# Designing a minibinder for a Neisseriaceae Roadblock/LAMTOR2 domain-containing protein

Target sequence: MPFQKSIQILQNIEGLDGAIIVNFHSKELLAKTPNCRYPIESIVEICARTITNQQLCMLDLELHDVVENMVTTTATYHYIHYLPSYFDNVVIYAIVRRTAMLPIIFRALEDAGDAMRS

Starting 93-residue minibinder: MSEAELESERAKIEAALAESGIEGKILERRGKFSVYLIFTVEEAEKIESRDKTFKATPAFDKDGNEIGVIQLSAKNAEEIKALLDRALAALNS

This is the structural model for those sequences.
């Protein structure tokens, strides 16, 4: 499976509550961490909606740049959409505890994205 | 693809959108084009229901009106135009 190494990297993130890899264009689940308790179908739809709306808002402002990540920080969690640079329309959606150190998390997300290339 | 070639392909996509009368927003990254076609929610749902290769995503335009988005992705204008024609065929079937 082309995502097995990426899932292994994601599983080792300290403070990870769950992660999924999604094609947000086709709305397909590509992989998930074991024991991810989140509603997968809803998350796939939400990823597509969130990323599409953000990109469209930027285009409406004539900002022709590409979204690479989005972080929503709440009292309990960081909800992260990480868009690996070597794939079109793929997102790693990760939920980590608020106390997680984001630079460490982003390094792991980058490594997970790089692992999908092989 | 050179910058000049990318601008030529973008211009071809713009022309195809204008000919079709469909509003679209064009994004290019690493020589690949994404085109966000702007439909009403009902139109986008029709397209998806009639051709499952397309997925309708609800969104809002800059005035706050609800819209349905169909995203096209391809490496050049020829392929984008083919996808656009296919989406229109689904809409009008």
């Amino acid at each position: 499976m082309p995502f097995q190494k990426s899932i292994q990297i994601l599983q080792n993130i300290e403070g990870l509550d769950g992660a999924i890899i999604v094609n947000f264009h086709s709305k397909e689940l590509l992989a998930k961490t074991p024991n991810c308790r989140y509603p997968i179908e809803s998350i796939v739809e939400i990823c597509a909606r969130t990323i599409t709306n953000q990109q469209l808002c930027m285009l409406d402002l004539e900002l022709h740049d590409v979204v690479e990540n989005m972080v929503t920080t709440t009292a309990t969690y960081h909800y992260i959409h990480y868009l690996p640079s070597y794939f079109d329309n793929v997102v790693i959606y990760a939920i980590v505890r608020r106390t997680a150190m984001l630079p460490i998390i982003f390094r792991a997300l980058e490594d997970a994205g790089d692992a999908m290339r092989s | 693809m050179s910058e000049a070639e990318l601008e030529s392909e973008r211009a071809k996509i713009e022309a195809a959108l204008a000919e079709s009368g469909i509003e679209g927003k064009i994004l290019e990254r690493r020589g690949k084009f994404s085109v966000y076609l702007i439909f009403t929610v009902e139109e986008a749902e029709k397209i998806e229901s009639r051709d499952k290769t397309f997925k309708a995503t609800p969104a809002f335009d800059k005035d706050g009106n609800e819209i349905g988005v169909i995203q096209l992705s391809a490496k050049n204008a020829e392929e984008i135009k083919a996808l656009l024609d296919r989406a229109l065929a689904a809409l009008n079937s």

The site on this Roadblock/LAMTOR2 target combines a helical face, including R49, T52, N53, Q55, L56, L59 and D60, with mostly loop segments at F24–K27, H64–V67 and L83–D88. The binder meets it with four strands and their loops.

All structures and binding outcomes here are computer predictions, not measurements. Each candidate is made from and compared with the baseline, the best design so far, and its changes carry forward only if it becomes the new baseline.

## L27Q

Problem: Binder L27, on the first strand, rests against target Q55, L59, H64 and V66. Would L27Q disrupt binding?

Solution: No, predicted binding looks undisturbed. Glutamine only grazes target Q55, L59 and D65, suggesting that the leucine's packing is dispensable.

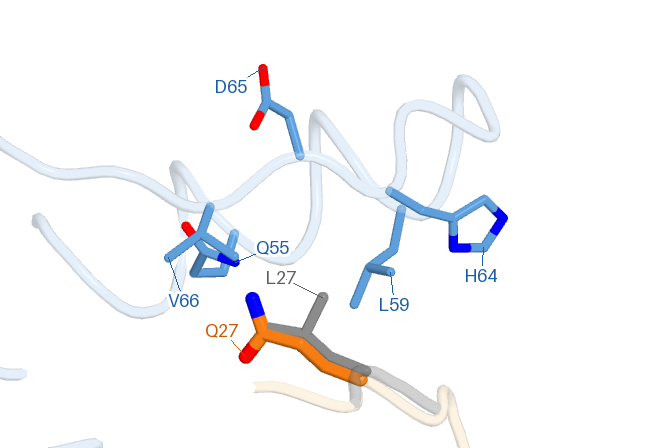
L27Q with target Q55, L59, H64 and V66, showing the old side chain in gray, the new in orange and target residues in blue. Here and below, any dashes link polar atoms that lie close in one sampled model; a bond that most other predictions lack is treated as absent in the text.

## Q71F

Problem: Binder Q71, on the fourth strand, touches target H25 and hydrogen-bonds to N89. Which direction does affinity move with Q71F?

Solution: Upward, by prediction, and this becomes the baseline. Phenylalanine contacts target H25 and T52, probably burying more surface. Elsewhere, binder S34 and S73 gain hydrogen bonds to target D88, while some packing on target L56 and L59 is lost.

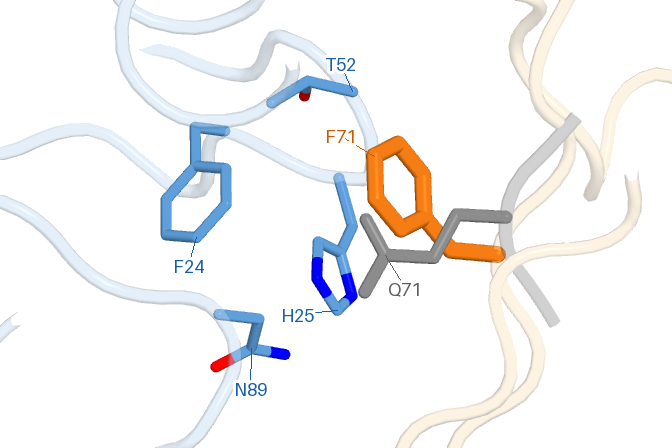
Q71F with target F24, H25, T52 and N89.

## K55L

Problem: Binder loop residue K55 lies against target S26. Quick sanity check on K55L: gain, loss, or wash?

Solution: A predicted loss. Leucine still touches target S26, so the contacts do not explain the decline.

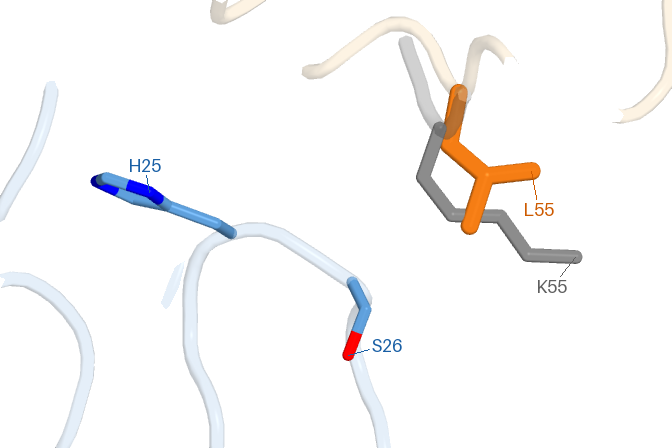
K55L beside target H25 and S26.

## R29Q

Problem: Binder R29, on the first strand, contacts target V66 and S85 and forms a salt bridge with E68. Would R29Q disrupt binding?

Solution: No, modelled binding holds steady. Glutamine keeps target V66 and hydrogen-bonds to the S85 backbone, which may offset the lost salt bridge.

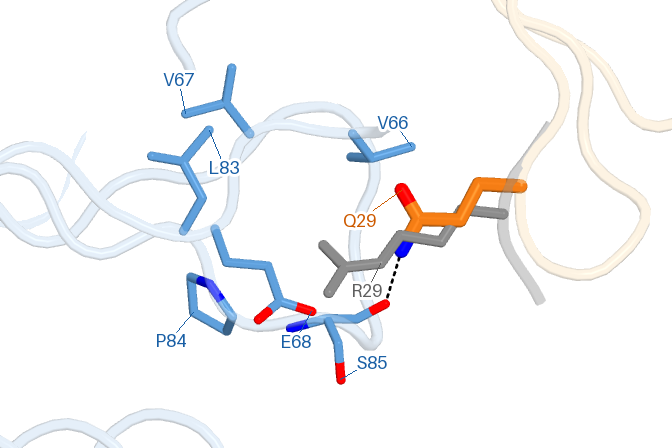
R29Q with target V66, E68 and S85.

## K32T/F60S

Problem: Binder K32, on the second strand, forms a salt bridge with target D88, and the backbone of binder F60, on the third, hydrogen-bonds to target N53. Which way does affinity move with K32T/F60S?

Solution: Nowhere; predicted affinity stays put. T32 touches target D88 without pairing charges, and S60 keeps the backbone bond. A new salt bridge from binder E66 to target R49 may compensate.

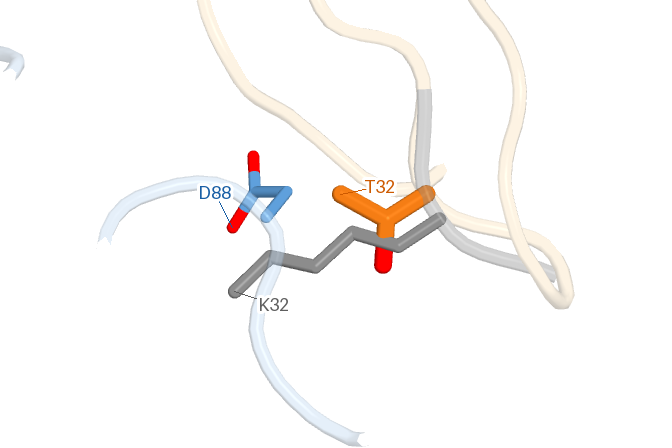
K32T beside target D88.

## K32R/Y36F

Problem: Binder K32 pairs with target D88, while binder Y36, on the same strand, covers target T52, Q55 and L56. Is K32R/Y36F a gain, loss, or wash?

Solution: A computed gain, and both changes enter the baseline. R32 keeps the salt bridge, and F36 adds target L59 to its contacts. Arginine's broad charged group or the less polar ring could be helping; this candidate cannot separate them.

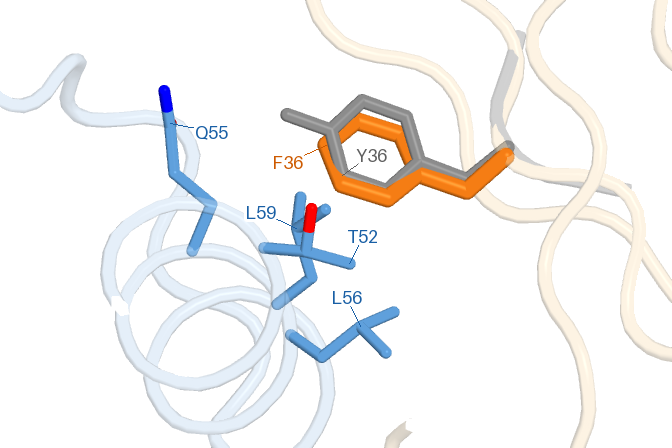
Y36F with target T52, Q55, L56 and L59.

## R29K

Problem: Binder R29 now touches target V66 and S85, pairs with E68 and hydrogen-bonds to the L83 and P84 backbones. Would R29K disrupt binding?

Solution: No, it enhances predicted binding and joins the baseline. Lysine lies against target V66, S85 and F87 and bonds to the P84 and F87 backbones. Its compact amino group probably fits this loop's carbonyls better.

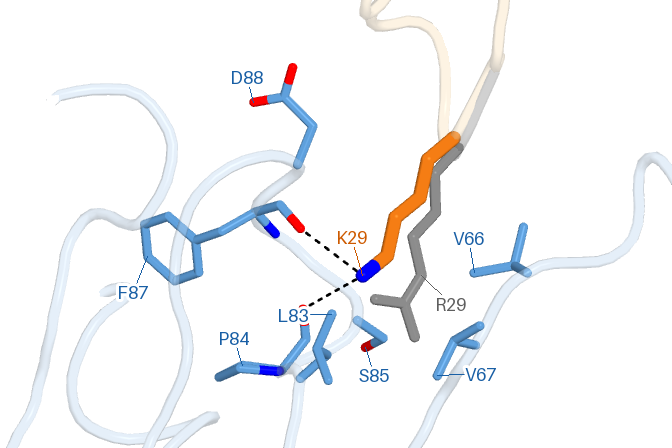
R29K with target V66, P84, S85 and F87.

## S34H/K55H

Problem: Binder S34, on the second strand, hydrogen-bonds to target D88, and binder K55 touches target S26 and K27. Where does S34H/K55H take affinity?

Solution: Sharply downward, in the prediction. H34 touches target D88 without the hydrogen bond, H55 meets target H25 and S26, and binder K29 loses its bond to target P84. Either histidine, or both, could be responsible.

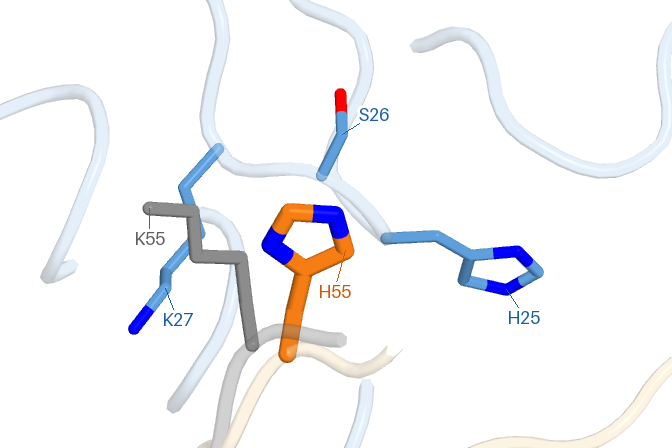
K55H with target H25, S26 and K27.

## K29L

Problem: Binder K29 touches target V66, S85 and F87 and bonds to the P84 and F87 backbones. Quick check on K29L: gain, loss, or wash?

Solution: A modelled loss. Leucine retains only target V66, likely because its side chain cannot donate hydrogen bonds to the loop.

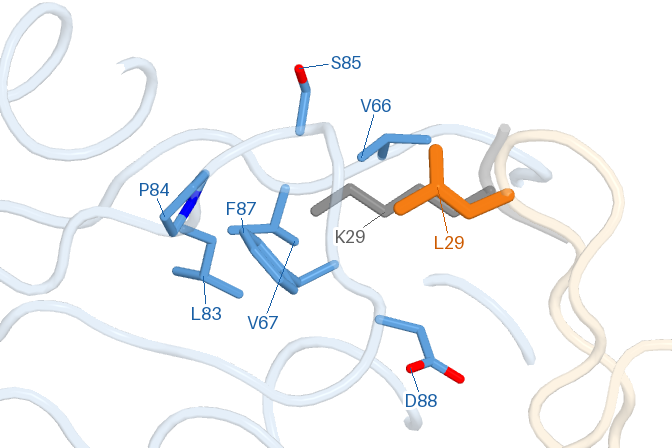
K29L with target V66, P84, S85 and F87.

## F36Y

Problem: Binder F36 sits on target T52, Q55 and L59. Would restoring the hydroxyl with F36Y disrupt binding?

Solution: No, computed binding is about the same, and F36 stays. Tyrosine keeps target T52 and Q55 but not L59. Either ring seems adequate, hinting that K32R mattered more in the earlier pair.

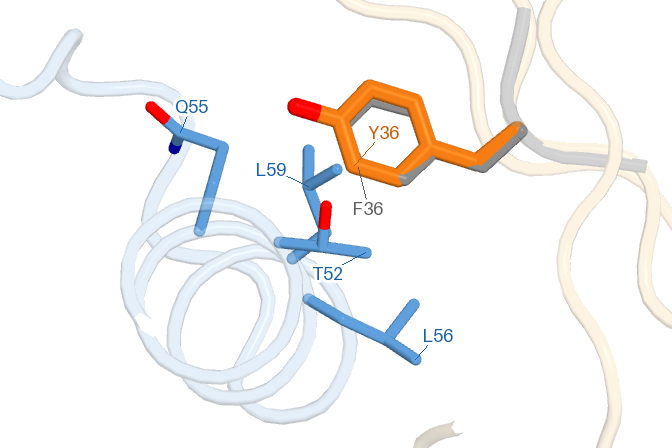
F36Y with target T52, Q55, L56 and L59.

## R30P

Problem: Binder loop residue R30 contacts target S85 and Y86 and hydrogen-bonds to the S85 backbone. Which direction does affinity move with R30P?

Solution: Downward, by prediction. Proline keeps only target Y86, and neighboring binder K29 loses its bond to target P84. A rigid residue with no hydrogen-bond donor may unsettle this whole patch.

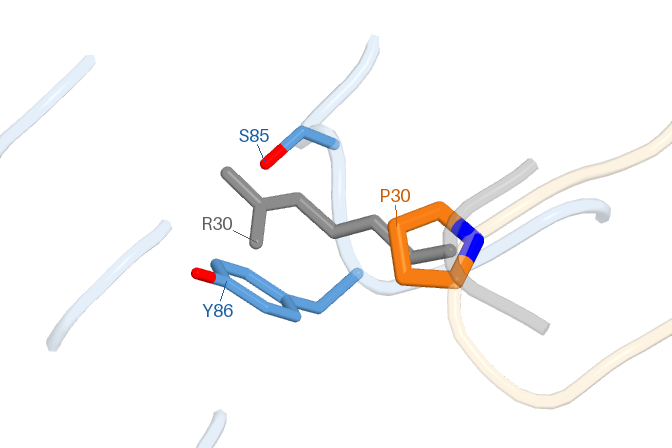
R30P beside target S85 and Y86.

## S34K

Problem: Binder S34 hydrogen-bonds to target D88. Is S34K a gain, loss, or wash?

Solution: A large predicted loss. Lysine touches target H25 and D88 and bonds to the D88 backbone, but forms no salt bridge. Binder K29 and R30 lose some loop contacts, as with S34H/K55H, suggesting that bulk here displaces the target loop.

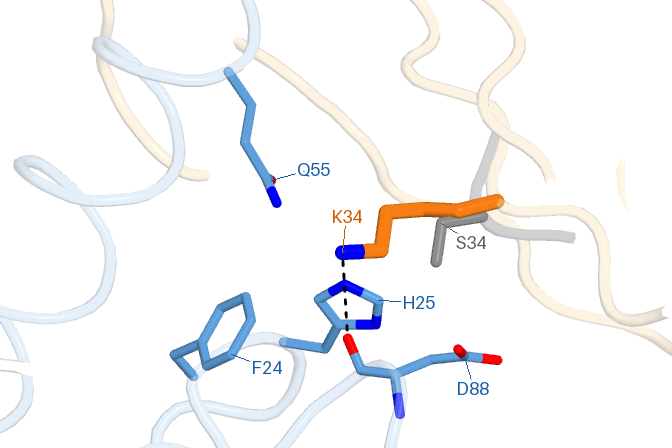
S34K with target F24, H25, Q55 and D88.

## I38V

Problem: Binder I38, on the second strand, leans on target L56. Would I38V disrupt binding?

Solution: No, binding is expected to hold. The shorter valine makes no lasting contact, but binder K25 now reaches target L56 and may fill in.

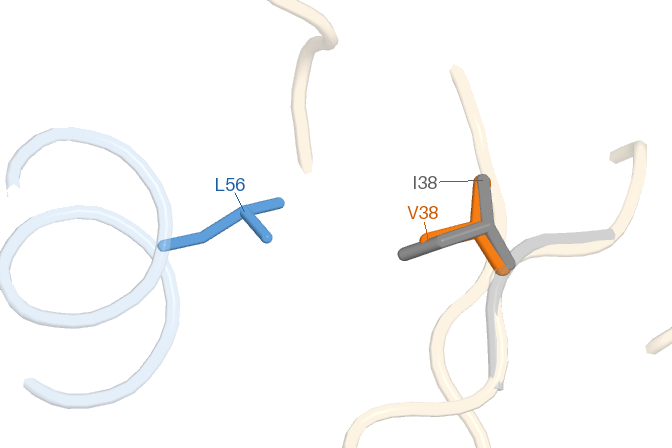
I38V beside target L56.

## F71Q

Problem: Binder F71 spans target H25 and T52. Which way does affinity move with F71Q?

Solution: Steeply downward, as computed. Glutamine touches and hydrogen-bonds to target H25 but loses T52. This reversal supports the inference that ring packing is worth more here than a polar bond.

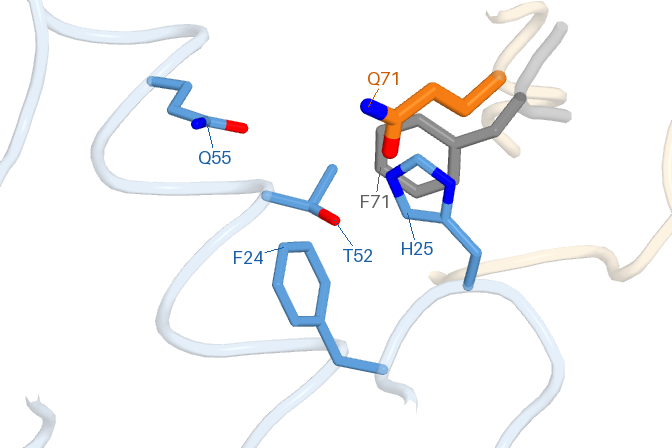
F71Q with target F24, H25, T52 and Q55.

## I26L

Problem: Binder I26, on the first strand, only brushes target L59 and H64. Quick check on I26L: gain, loss, or wash?

Solution: A predicted wash. Leucine just skims target L59, so this position probably contributes little directly.

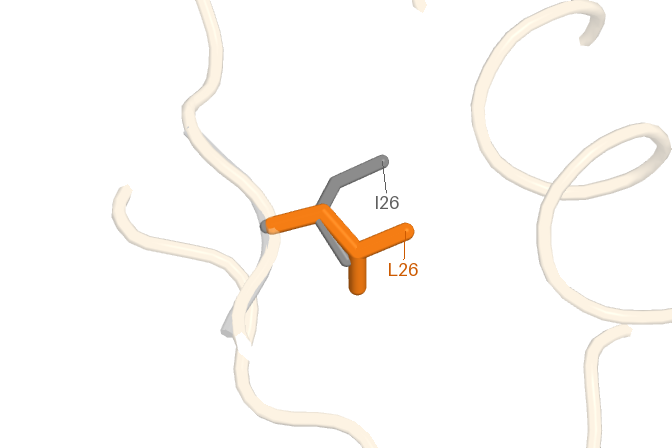
I26L, with no target residue near enough to draw.

## K62R

Problem: Binder loop residue K62 rests against target D60. Would K62R disrupt binding?

Solution: No, modelled binding looks undisturbed. Arginine keeps the contact and adds a hydrogen bond to the target D60 backbone, without evident benefit. Either positive side chain seems to suit this acidic neighbor.

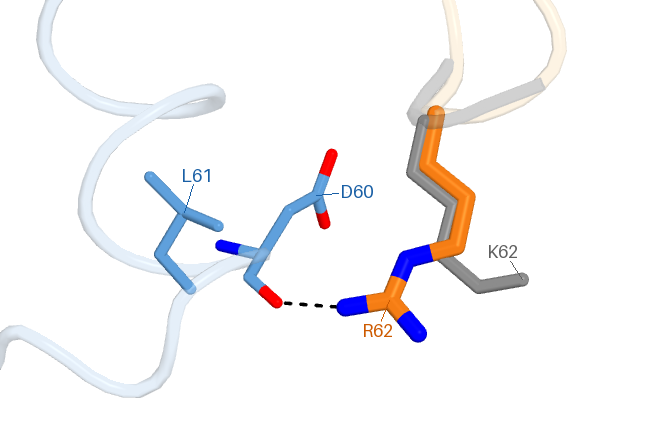
K62R beside target D60 and L61.

## K29W

Problem: Binder K29 contacts target V66, S85 and F87, bonding to the P84 and F87 backbones. Where does K29W take affinity?

Solution: Far downward, by prediction. Tryptophan keeps only target V66, and binder R30 loses hold of target S85. The large ring likely crowds the loop, which could explain why it fares worse than leucine.

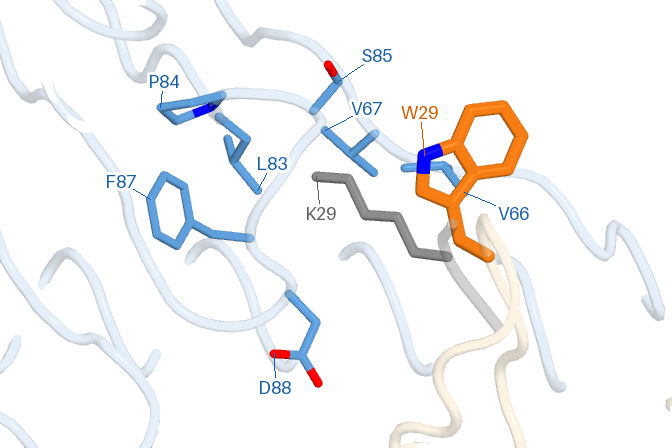
K29W with target V66, P84, S85 and F87.

## F71Q/S73D

Problem: Binder F71 contacts target H25 and T52, and binder S73, on the same strand, hydrogen-bonds to target D88. Is F71Q/S73D a gain, loss, or wash?

Solution: A large computed loss. Both new residues bond to target H25 and N89, giving up T52 and D88. Aspartate might repel target D88, but F71Q alone already does much harm, so the effect of S73D is unclear.

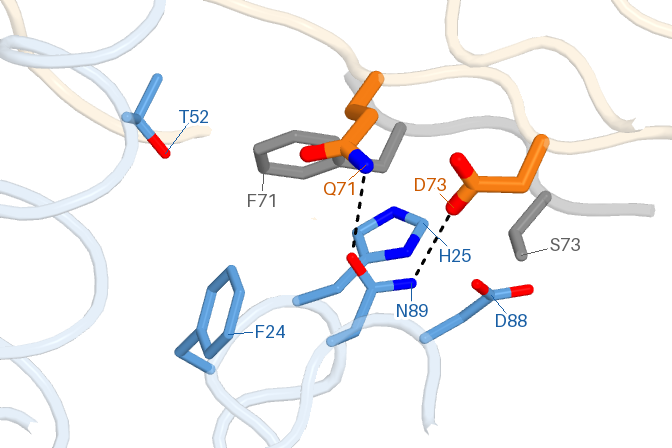
F71Q/S73D with target H25, T52, D88 and N89.

## F36Y/K62F

Problem: Binder F36 covers target T52, Q55 and L59, and binder K62 touches target D60. Would F36Y/K62F disrupt binding?

Solution: Yes, predicted binding weakens. Y36 trades target L59 for L56, and F62 contacts target D60 and L61. Since F36Y alone is neutral, K62F is implicated, by itself or in combination, perhaps because it removes a positive charge beside target D60.

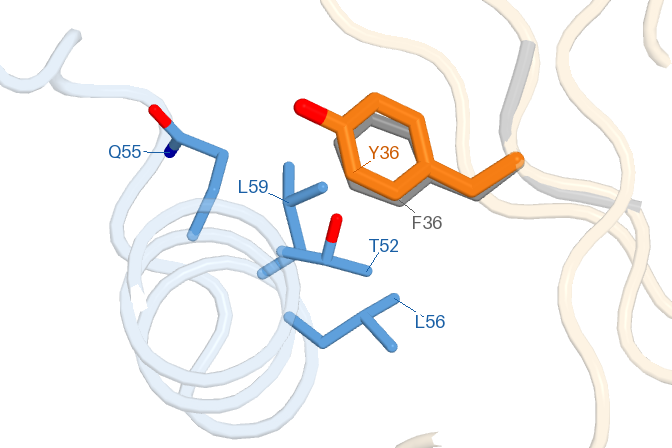
F36Y with target T52, Q55, L56 and L59.

## The resulting design

The best design carries R29K/K32R/Y36F/Q71F. It is predicted to bind far better than the start, with a confidently modelled interface.

Final sequence: MSEAELESERAKIEAALAESGIEGKILEKRGRFSVFLIFTVEEAEKIESRDKTFKATPAFDKDGNEIGVIFLSAKNAEEIKALLDRALAALNS

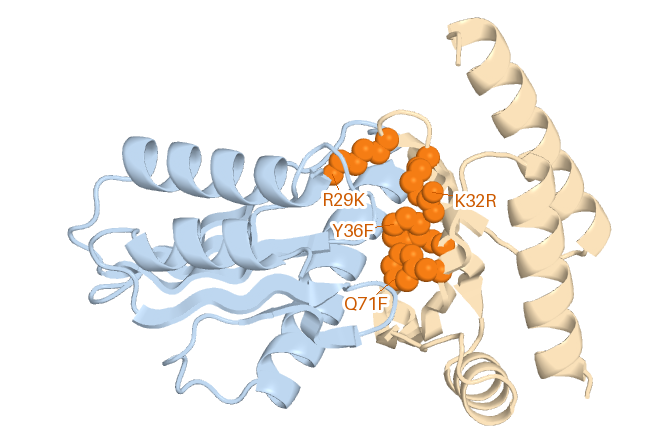
The final complex, with the target pale blue, the binder pale orange and side chains that differ from the start as orange spheres.

## What this target wants from a binder

Along the target helix, the predictions favor aromatic packing: phenylalanine at binder position 71, spanning target H25 and T52, and phenylalanine or tyrosine at 36. The binder's backbone adds hydrogen bonds from A56 to target K27 and from P58 and F60 to target N53.

At the target's L83–D88 loop, they favor well-fitted polar side chains: lysine at binder position 29 and arginine at 30 to bond with the loop's backbone, arginine at 32 to pair with target D88, and a small serine at 34, which shares that aspartate with binder S73. They also favor keeping binder K55 and a positive residue at 62, while positions 26, 27, 38 and 60 tolerate the changes tried.

In the binder, the predictions argue against leucine or tryptophan at 29, proline at 30, bulk at 34, leucine at 55, glutamine at 71 and probably phenylalanine at 62.